# A two-helix minibinder against a fructose-like EIIB protein

A phenylalanine, with a methionine beside it on the same helix, marked the binding site on PTS system fructose-like EIIB component 1 from Escherichia coli O157:H7. All structures and outcomes here were computed, so they are plausible predictions that no experiment has checked.

Target sequence: MSKKLIALCACPMGLAHTFMAAQALEEAAVEAGYEVKIETQGADGIQNRLTAQDIAEATIIIHSVAVTPEDNERFESRDVYEITLQDAIKNAAGIIKEIEEMIASEQQ

Starting binder, 66 residues: SRNFSEEFLEKTAANLIEAAKEFIKDLDRLKKEASKEEEERLKKELFEDFGLLLRRFVANVEAFLN

A model of the two together, with the target as the first chain:
Amino acid sequence: MSKKLIALCACPMGLAHTFMAAQALEEAAVEAGYEVKIETQGADGIQNRLTAQDIAEATIIIHSVAVTPEDNERFESRDVYEITLQDAIKNAAGIIKEIEEMIASEQQ
Amino acid sequence: SRNFSEEFLEKTAANLIEAAKEFIKDLDRLKKEASKEEEERLKKELFEDFGLLLRRFVANVEAFLN
Repeated sequence: MSKKLIALCACPMGLAHTFMAAQALEEAAVEAGYEVKIETQGADGIQNRLTAQDIAEATIIIHSVAVTPEDNERFESRDVYEITLQDAIKNAAGIIKEIEEMIASEQQ
Repeated sequence: SRNFSEEFLEKTAANLIEAAKEFIKDLDRLKKEASKEEEERLKKELFEDFGLLLRRFVANVEAFLN
């Protein structure tokens, strides 16, 4: 079984940083061994929309956002790790590692 | 660490093309709408950030080929 990481990247202006953050998170998550799905929200609307099944199955849920995501109530029952778009672009791998360590310590 | 597959690198290239299109639009918007100080700071961030993604991509392709 592969572990699953989902993320949502959102910027009100649909800027390059949304796409950059999504790419950085995907690279880091794949490198860490995750199955990955990333939704983006911007001027073009919602791309790669996360389903209820995606949200239920995920080990890690990250919001890399500059605004509150559209349809945010989908996540109300889950722990979500919020980061900035810059955090994702510059340190996605480090952030995923920190989240993994927090999850591991909570289970012990 | 692990190397990315050729299929993943091809997907990354496509994603980077789309990011580049947005990068160009963002630079144009900054020229038109930002103060001079804000333009200089935000432009520097955009070049640094996109440059980082491009350098990572080149490094990943190099690792795949070696």

Each mutant carried two binder mutations, made on the best design so far.

## Polar contacts and the patch around target Phe19

Predicted binding by the mutant with Thr12 to Gln and Arg56 to Phe trailed far behind that of the starting design. Thr12, on binder helix 1, had hydrogen-bonded to target Gln23, and Arg56, on helix 2, to the backbone of target Ile89. Phenylalanine's side chain cannot make that bond, but the mutant could not be placed reliably, leaving the cause uncertain.

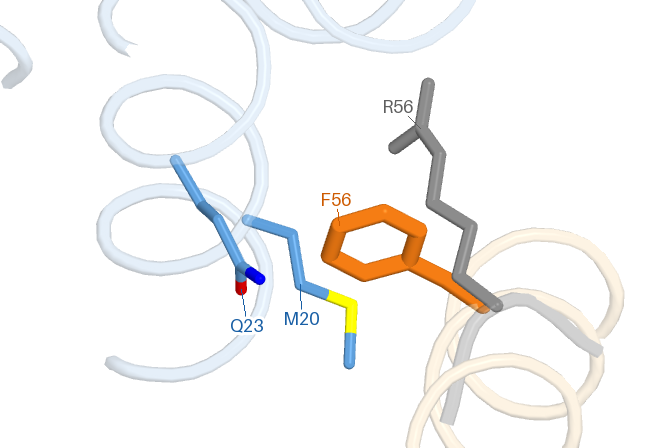
Arg56 to Phe near target Met20 and Gln23, with the old binder laid onto the new pose (old side chain gray, new orange, target residues blue). Each close-up shows one of several predicted models, with close polar atoms joined by dashes; the discussion ignores those that don't recur across predictions.

The mutant with Ser1 to Lys and Glu22 to Ile was expected to bind less avidly than the start. The binder's first residue hardly engaged the target in either form. On helix 1, Ile22 kept the packing against target Leu15, Ala16 and Phe19 while removing a negative charge near target Asp44. That seems favorable, but binder Asp26 lost its hydrogen bond to the Ala16 backbone, a possible cost.

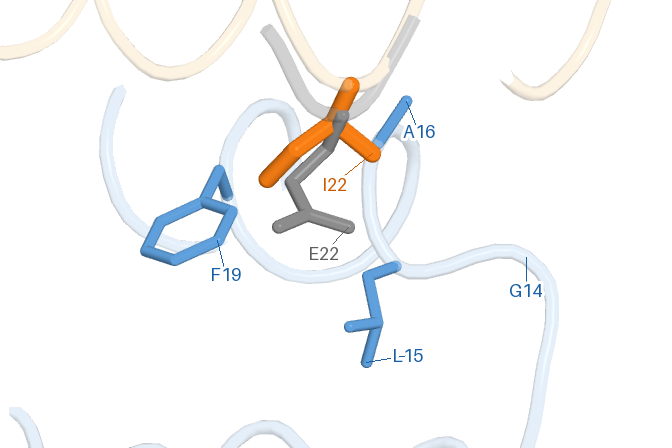
Glu22 to Ile beside target Leu15, Ala16 and Phe19.

The model said that Glu22 to Val with Asp26 to Val greatly weakened the interface. Both acids had rested against target Ala16, and valine cannot reproduce Asp26's hydrogen bond. Two beta-branched residues may also have destabilized helix 1, though no trustworthy pose emerged to examine.

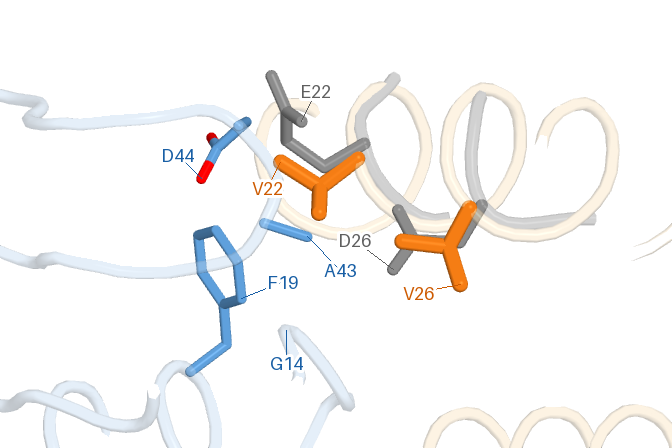
Glu22 to Val and Asp26 to Val near target Gly14, Phe19 and Asp44, with the old binder laid onto the new pose.

## Helix 1, the acidic edge and the flanks of helix 2

For Phe8 to Tyr with Asp26 to Tyr, the prediction was far worse than for the start. Phe8, early in helix 1, had lain against target Glu26, Glu27 and Val30, while Asp26 held the opposite end of the site. The model found no convincing placement, so neither tyrosine could be singled out.

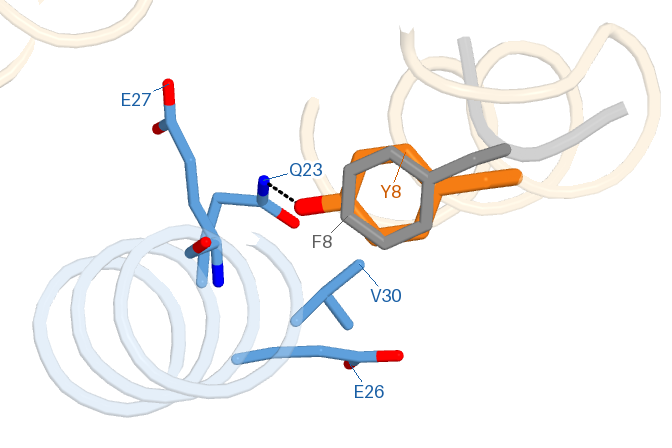
Phe8 to Tyr with target Gln23, Glu26, Glu27 and Val30.

Changing Leu46 to Gln and Asn60 to Ile, both on helix 2, loosened the binder's predicted hold. Gln46 still lay against target His17, and Ile60 packed against target Glu27, which asparagine had only grazed. However, binder Phe4 lost Glu27 and binder Asp49 stopped packing on His17, suggesting that the new side chains disturbed existing contacts.

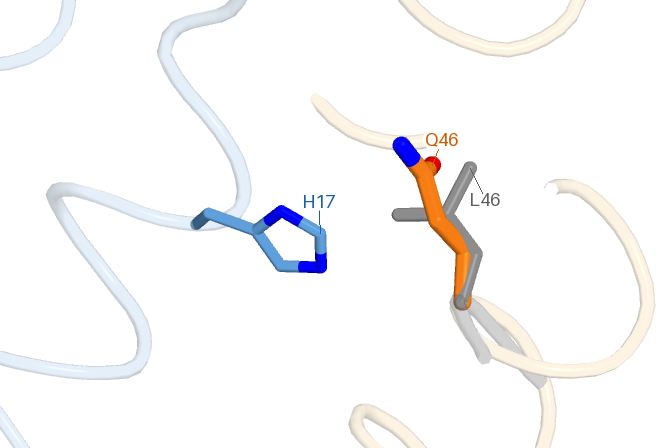
Leu46 to Gln beside target His17.

Under Phe8 to Met and Glu22 to Tyr, computed affinity went down. Tyr22 kept its predecessor's packing and replaced the repulsion with a hydrogen bond to target Asp44. Met8, however, reached only target Glu26, and binder Asn15 lost its bond to target Gln23. Those losses may have outweighed the gain.

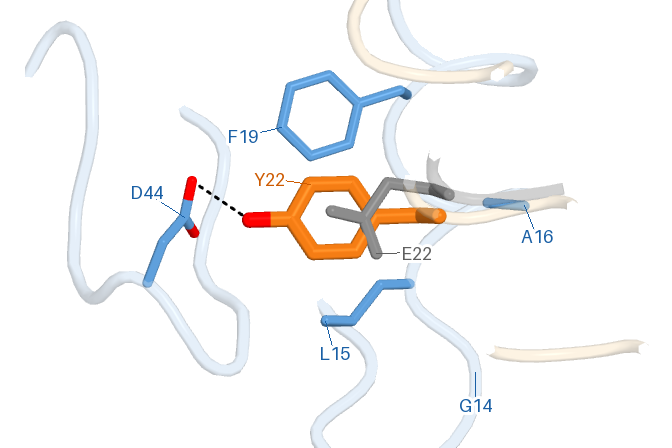
Glu22 to Tyr among target Leu15, Ala16, Phe19 and Asp44.

Modelled binding by the mutant with Phe8 to Tyr and Glu22 to Met fell short of the start's. Met22 packed much as glutamate had. Tyr8 hydrogen-bonded to target Glu27 but left Glu26 and Val30, while binder Phe4 came away from target Glu27, Val30 and Glu31. New polar contacts apparently did not repay the lost aromatic packing.

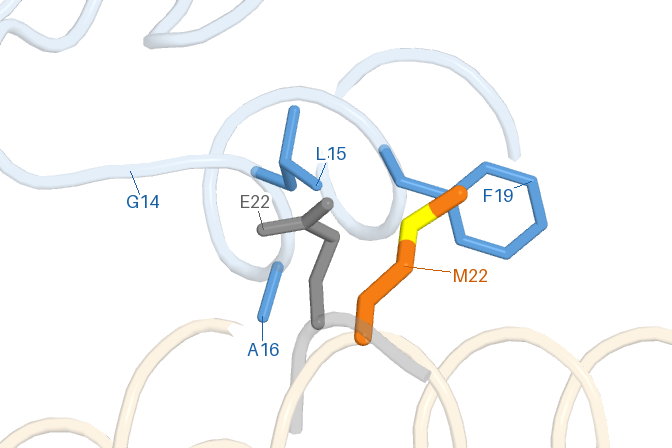
Glu22 to Met beside target Leu15, Ala16 and Phe19.

## The center around target Phe19 and Met20

The mutant with Arg2 to His and Phe50 to Asp was expected to bind far less avidly than the start, and its pose was unreliable. Arg2, in the binder's opening loop, had only brushed target Glu31, whereas Phe50 on helix 2 had packed against target Met20. Putting a carboxylate against that nonpolar side chain seemed the likelier problem, since burying a charge is costly.

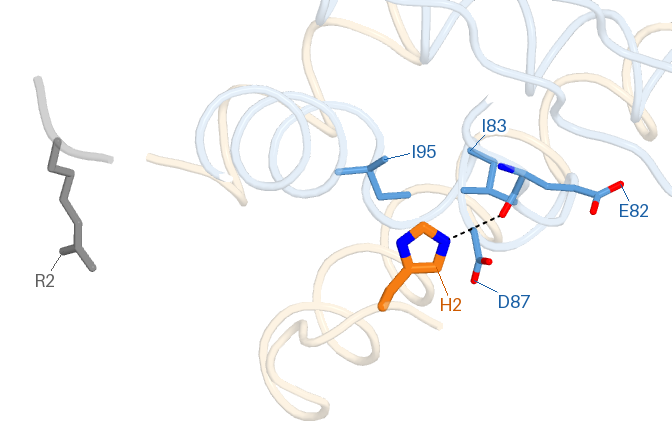
Arg2 to His with target Glu82, Ile83, Asp87 and Ile95, the old binder laid onto the new pose.

According to the model, Glu18 to Lys with Leu42 to Glu greatly strengthened the interface, and this became the best design so far. Glu18, on helix 1, had scarcely reached target Phe19, but lysine packed against it, probably through its long hydrocarbon stem. Binder Glu22 no longer sat close to target Asp44, and binder Glu45 met target Gln86, although binder Asp26 lost its hydrogen bond. Position 42, on helix 2, made no lasting target contact before or after, but an indirect contribution remained possible.

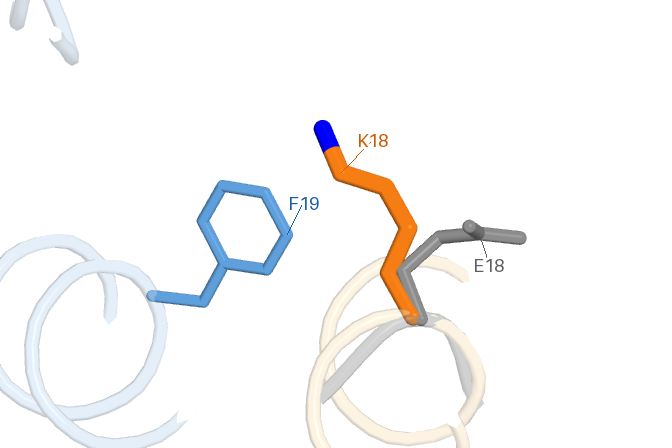
Glu18 to Lys beside target Phe19.

For Lys11 to Arg with Leu53 to Tyr, the model's call was far worse than for this new best design. Arg11 lost the salt bridge from helix 1 to target Glu26. On helix 2, Tyr53 kept leucine's contacts with target Met20 and Gln23, yet binder Phe4 lost its packing. The larger ring may have shifted the binder, though the missing salt bridge could equally have mattered.

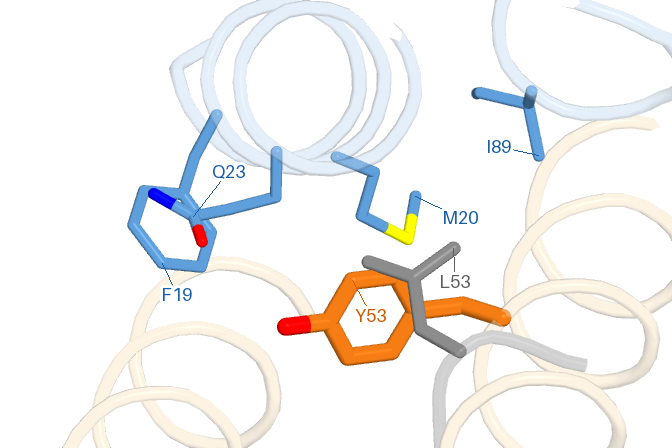
Leu53 to Tyr among target Phe19, Met20, Gln23 and Ile89.

Changing Ala19 to Ile and Arg29 to His, both on helix 1, tightened the predicted hold, and both were carried forward. Binder Ala19 had only skimmed the surface, whereas isoleucine packed against target Phe19 and Met20. His29 gave up arginine's contact with target Met13, so filling a hydrophobic gap was the more plausible source of the gain.

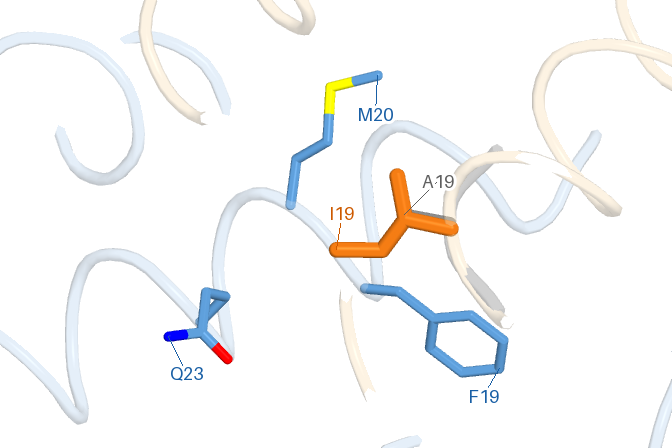
Ala19 to Ile with target Phe19, Met20 and Gln23.

## Around target His17 and Ile89

Under Phe8 to Tyr and Asp49 to Trp, predicted affinity dropped below that of the best design so far. On helix 2, Trp49 spread across target His17, Met20, Leu85, Gln86 and Ile89, but forfeited aspartate's hydrogen bonds to His17 and Gln86. Tyr8 lost target Val30, and binder Thr12 lost target Gln23. Broader packing apparently could not compensate.

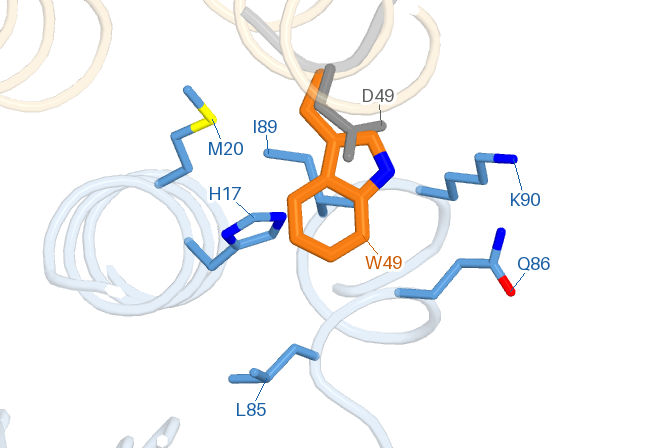
Asp49 to Trp among target His17, Met20, Leu85, Gln86 and Ile89.

Computed binding by the mutant with Phe23 to Val and Arg56 to Leu resembled that of the best design so far, and neither mutation was kept. Position 23, on helix 1, only grazed target Ala16 and Met20 either way. Leu56 lost the bond to the target Ile89 backbone, suggesting that it was dispensable here or offset by a new salt bridge from binder Arg2 to target Glu31.

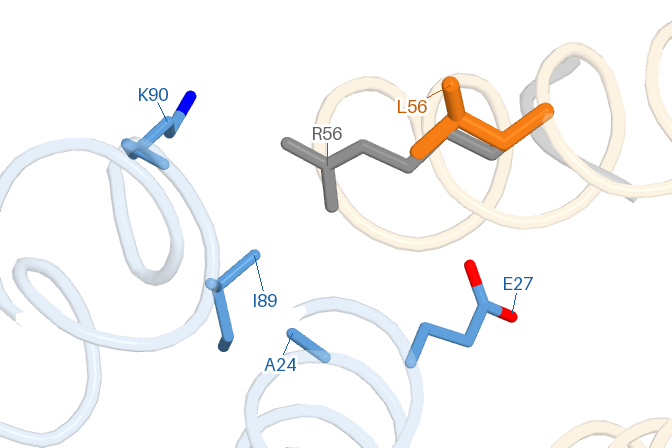
Arg56 to Leu with target Ala24, Glu27, Ile89 and Lys90.

The mutant with Glu22 to Ala and Glu45 to Ser was expected to bind slightly more avidly, and it became the best design so far. Despite its size, Ala22 still touched target Leu15, Ala16 and Phe19. On helix 2, Ser45 traded packing against target His17 and Gln86 for a hydrogen bond to His17, while binder Asp26 gained one to the Leu15 backbone. Smaller, uncharged side chains may have allowed a closer fit.

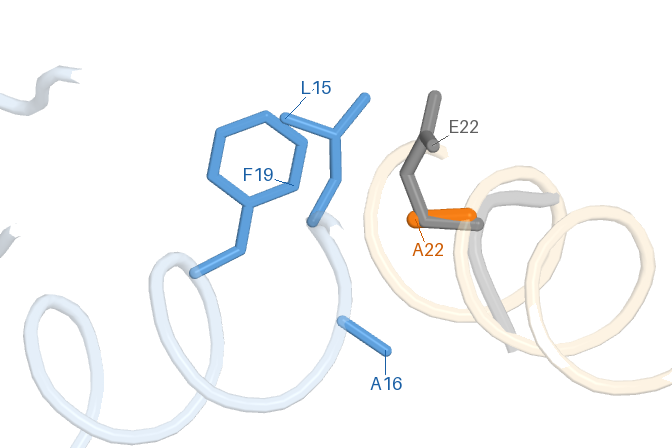
Glu22 to Ala beside target Leu15, Ala16 and Phe19.

The model said that Phe8 to Lys with Asp49 to Glu weakened the interface severely. Lys8 merely brushed target Val30, and binder Phe4 lost its packing too. The longer Glu49 kept the hydrogen bond to target His17 but not the one to Gln86. Damage in either region could have contributed.

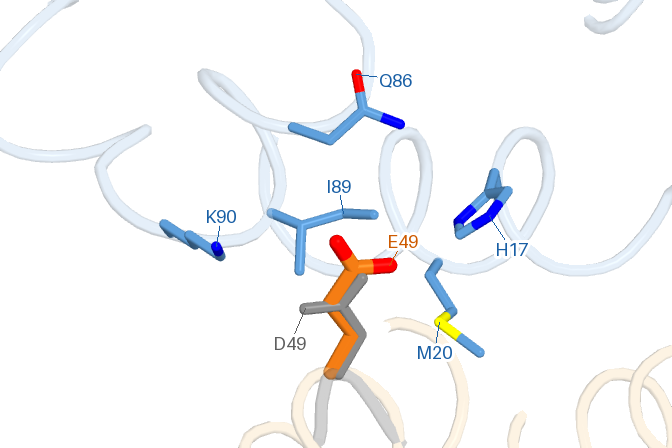
Asp49 to Glu among target His17, Met20, Gln86 and Ile89.

## The whole interface

The best design overall combined Glu18 to Lys, Ala19 to Ile, Glu22 to Ala, Arg29 to His, Leu42 to Glu and Glu45 to Ser. It was predicted to bind far better than the start, with a confidently modelled interface.

Final sequence: SRNFSEEFLEKTAANLIKIAKAFIKDLDHLKKEASKEEEEREKKSLFEDFGLLLRRFVANVEAFLN

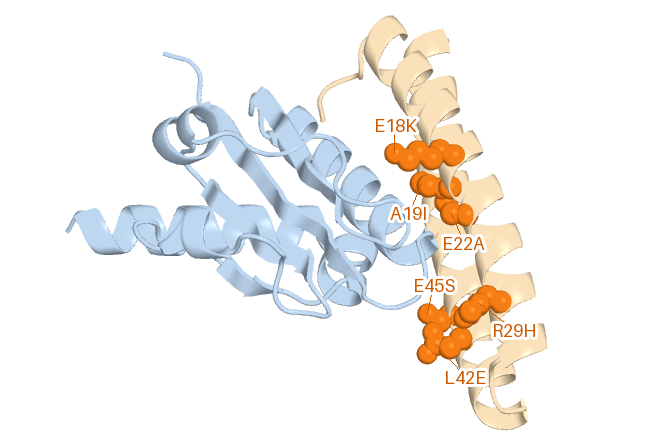
The final complex, with the target pale blue, the binder pale orange and side chains that differ from the start as orange spheres.

The predictions favored a nonpolar cover for target Phe19 and Met20, supplied by binder Ile19, Phe50, Leu53 and probably the stem of Lys18. Small alanine sufficed at position 22, where mutants with larger uncharged residues all fared worse. At the acidic edge, the model preferred binder Phe4 and Phe8 against target Glu27 and Val30, with binder Lys11 paired to target Glu26.

Around that core, the favored side chains were short and polar: binder Thr12 and Asn15 for target Gln23, Asp26 for the backbone of target Leu15 and Ala16, Ser45 for target His17, and Asp49 for both His17 and Gln86.

Because mutations came in pairs, each preference remains an inference. Within that limit, the predictions argued against replacing binder Phe8 or Asp26, lengthening Asp49, putting an acid at position 50, or enlarging Leu53 while giving up the Lys11 salt bridge.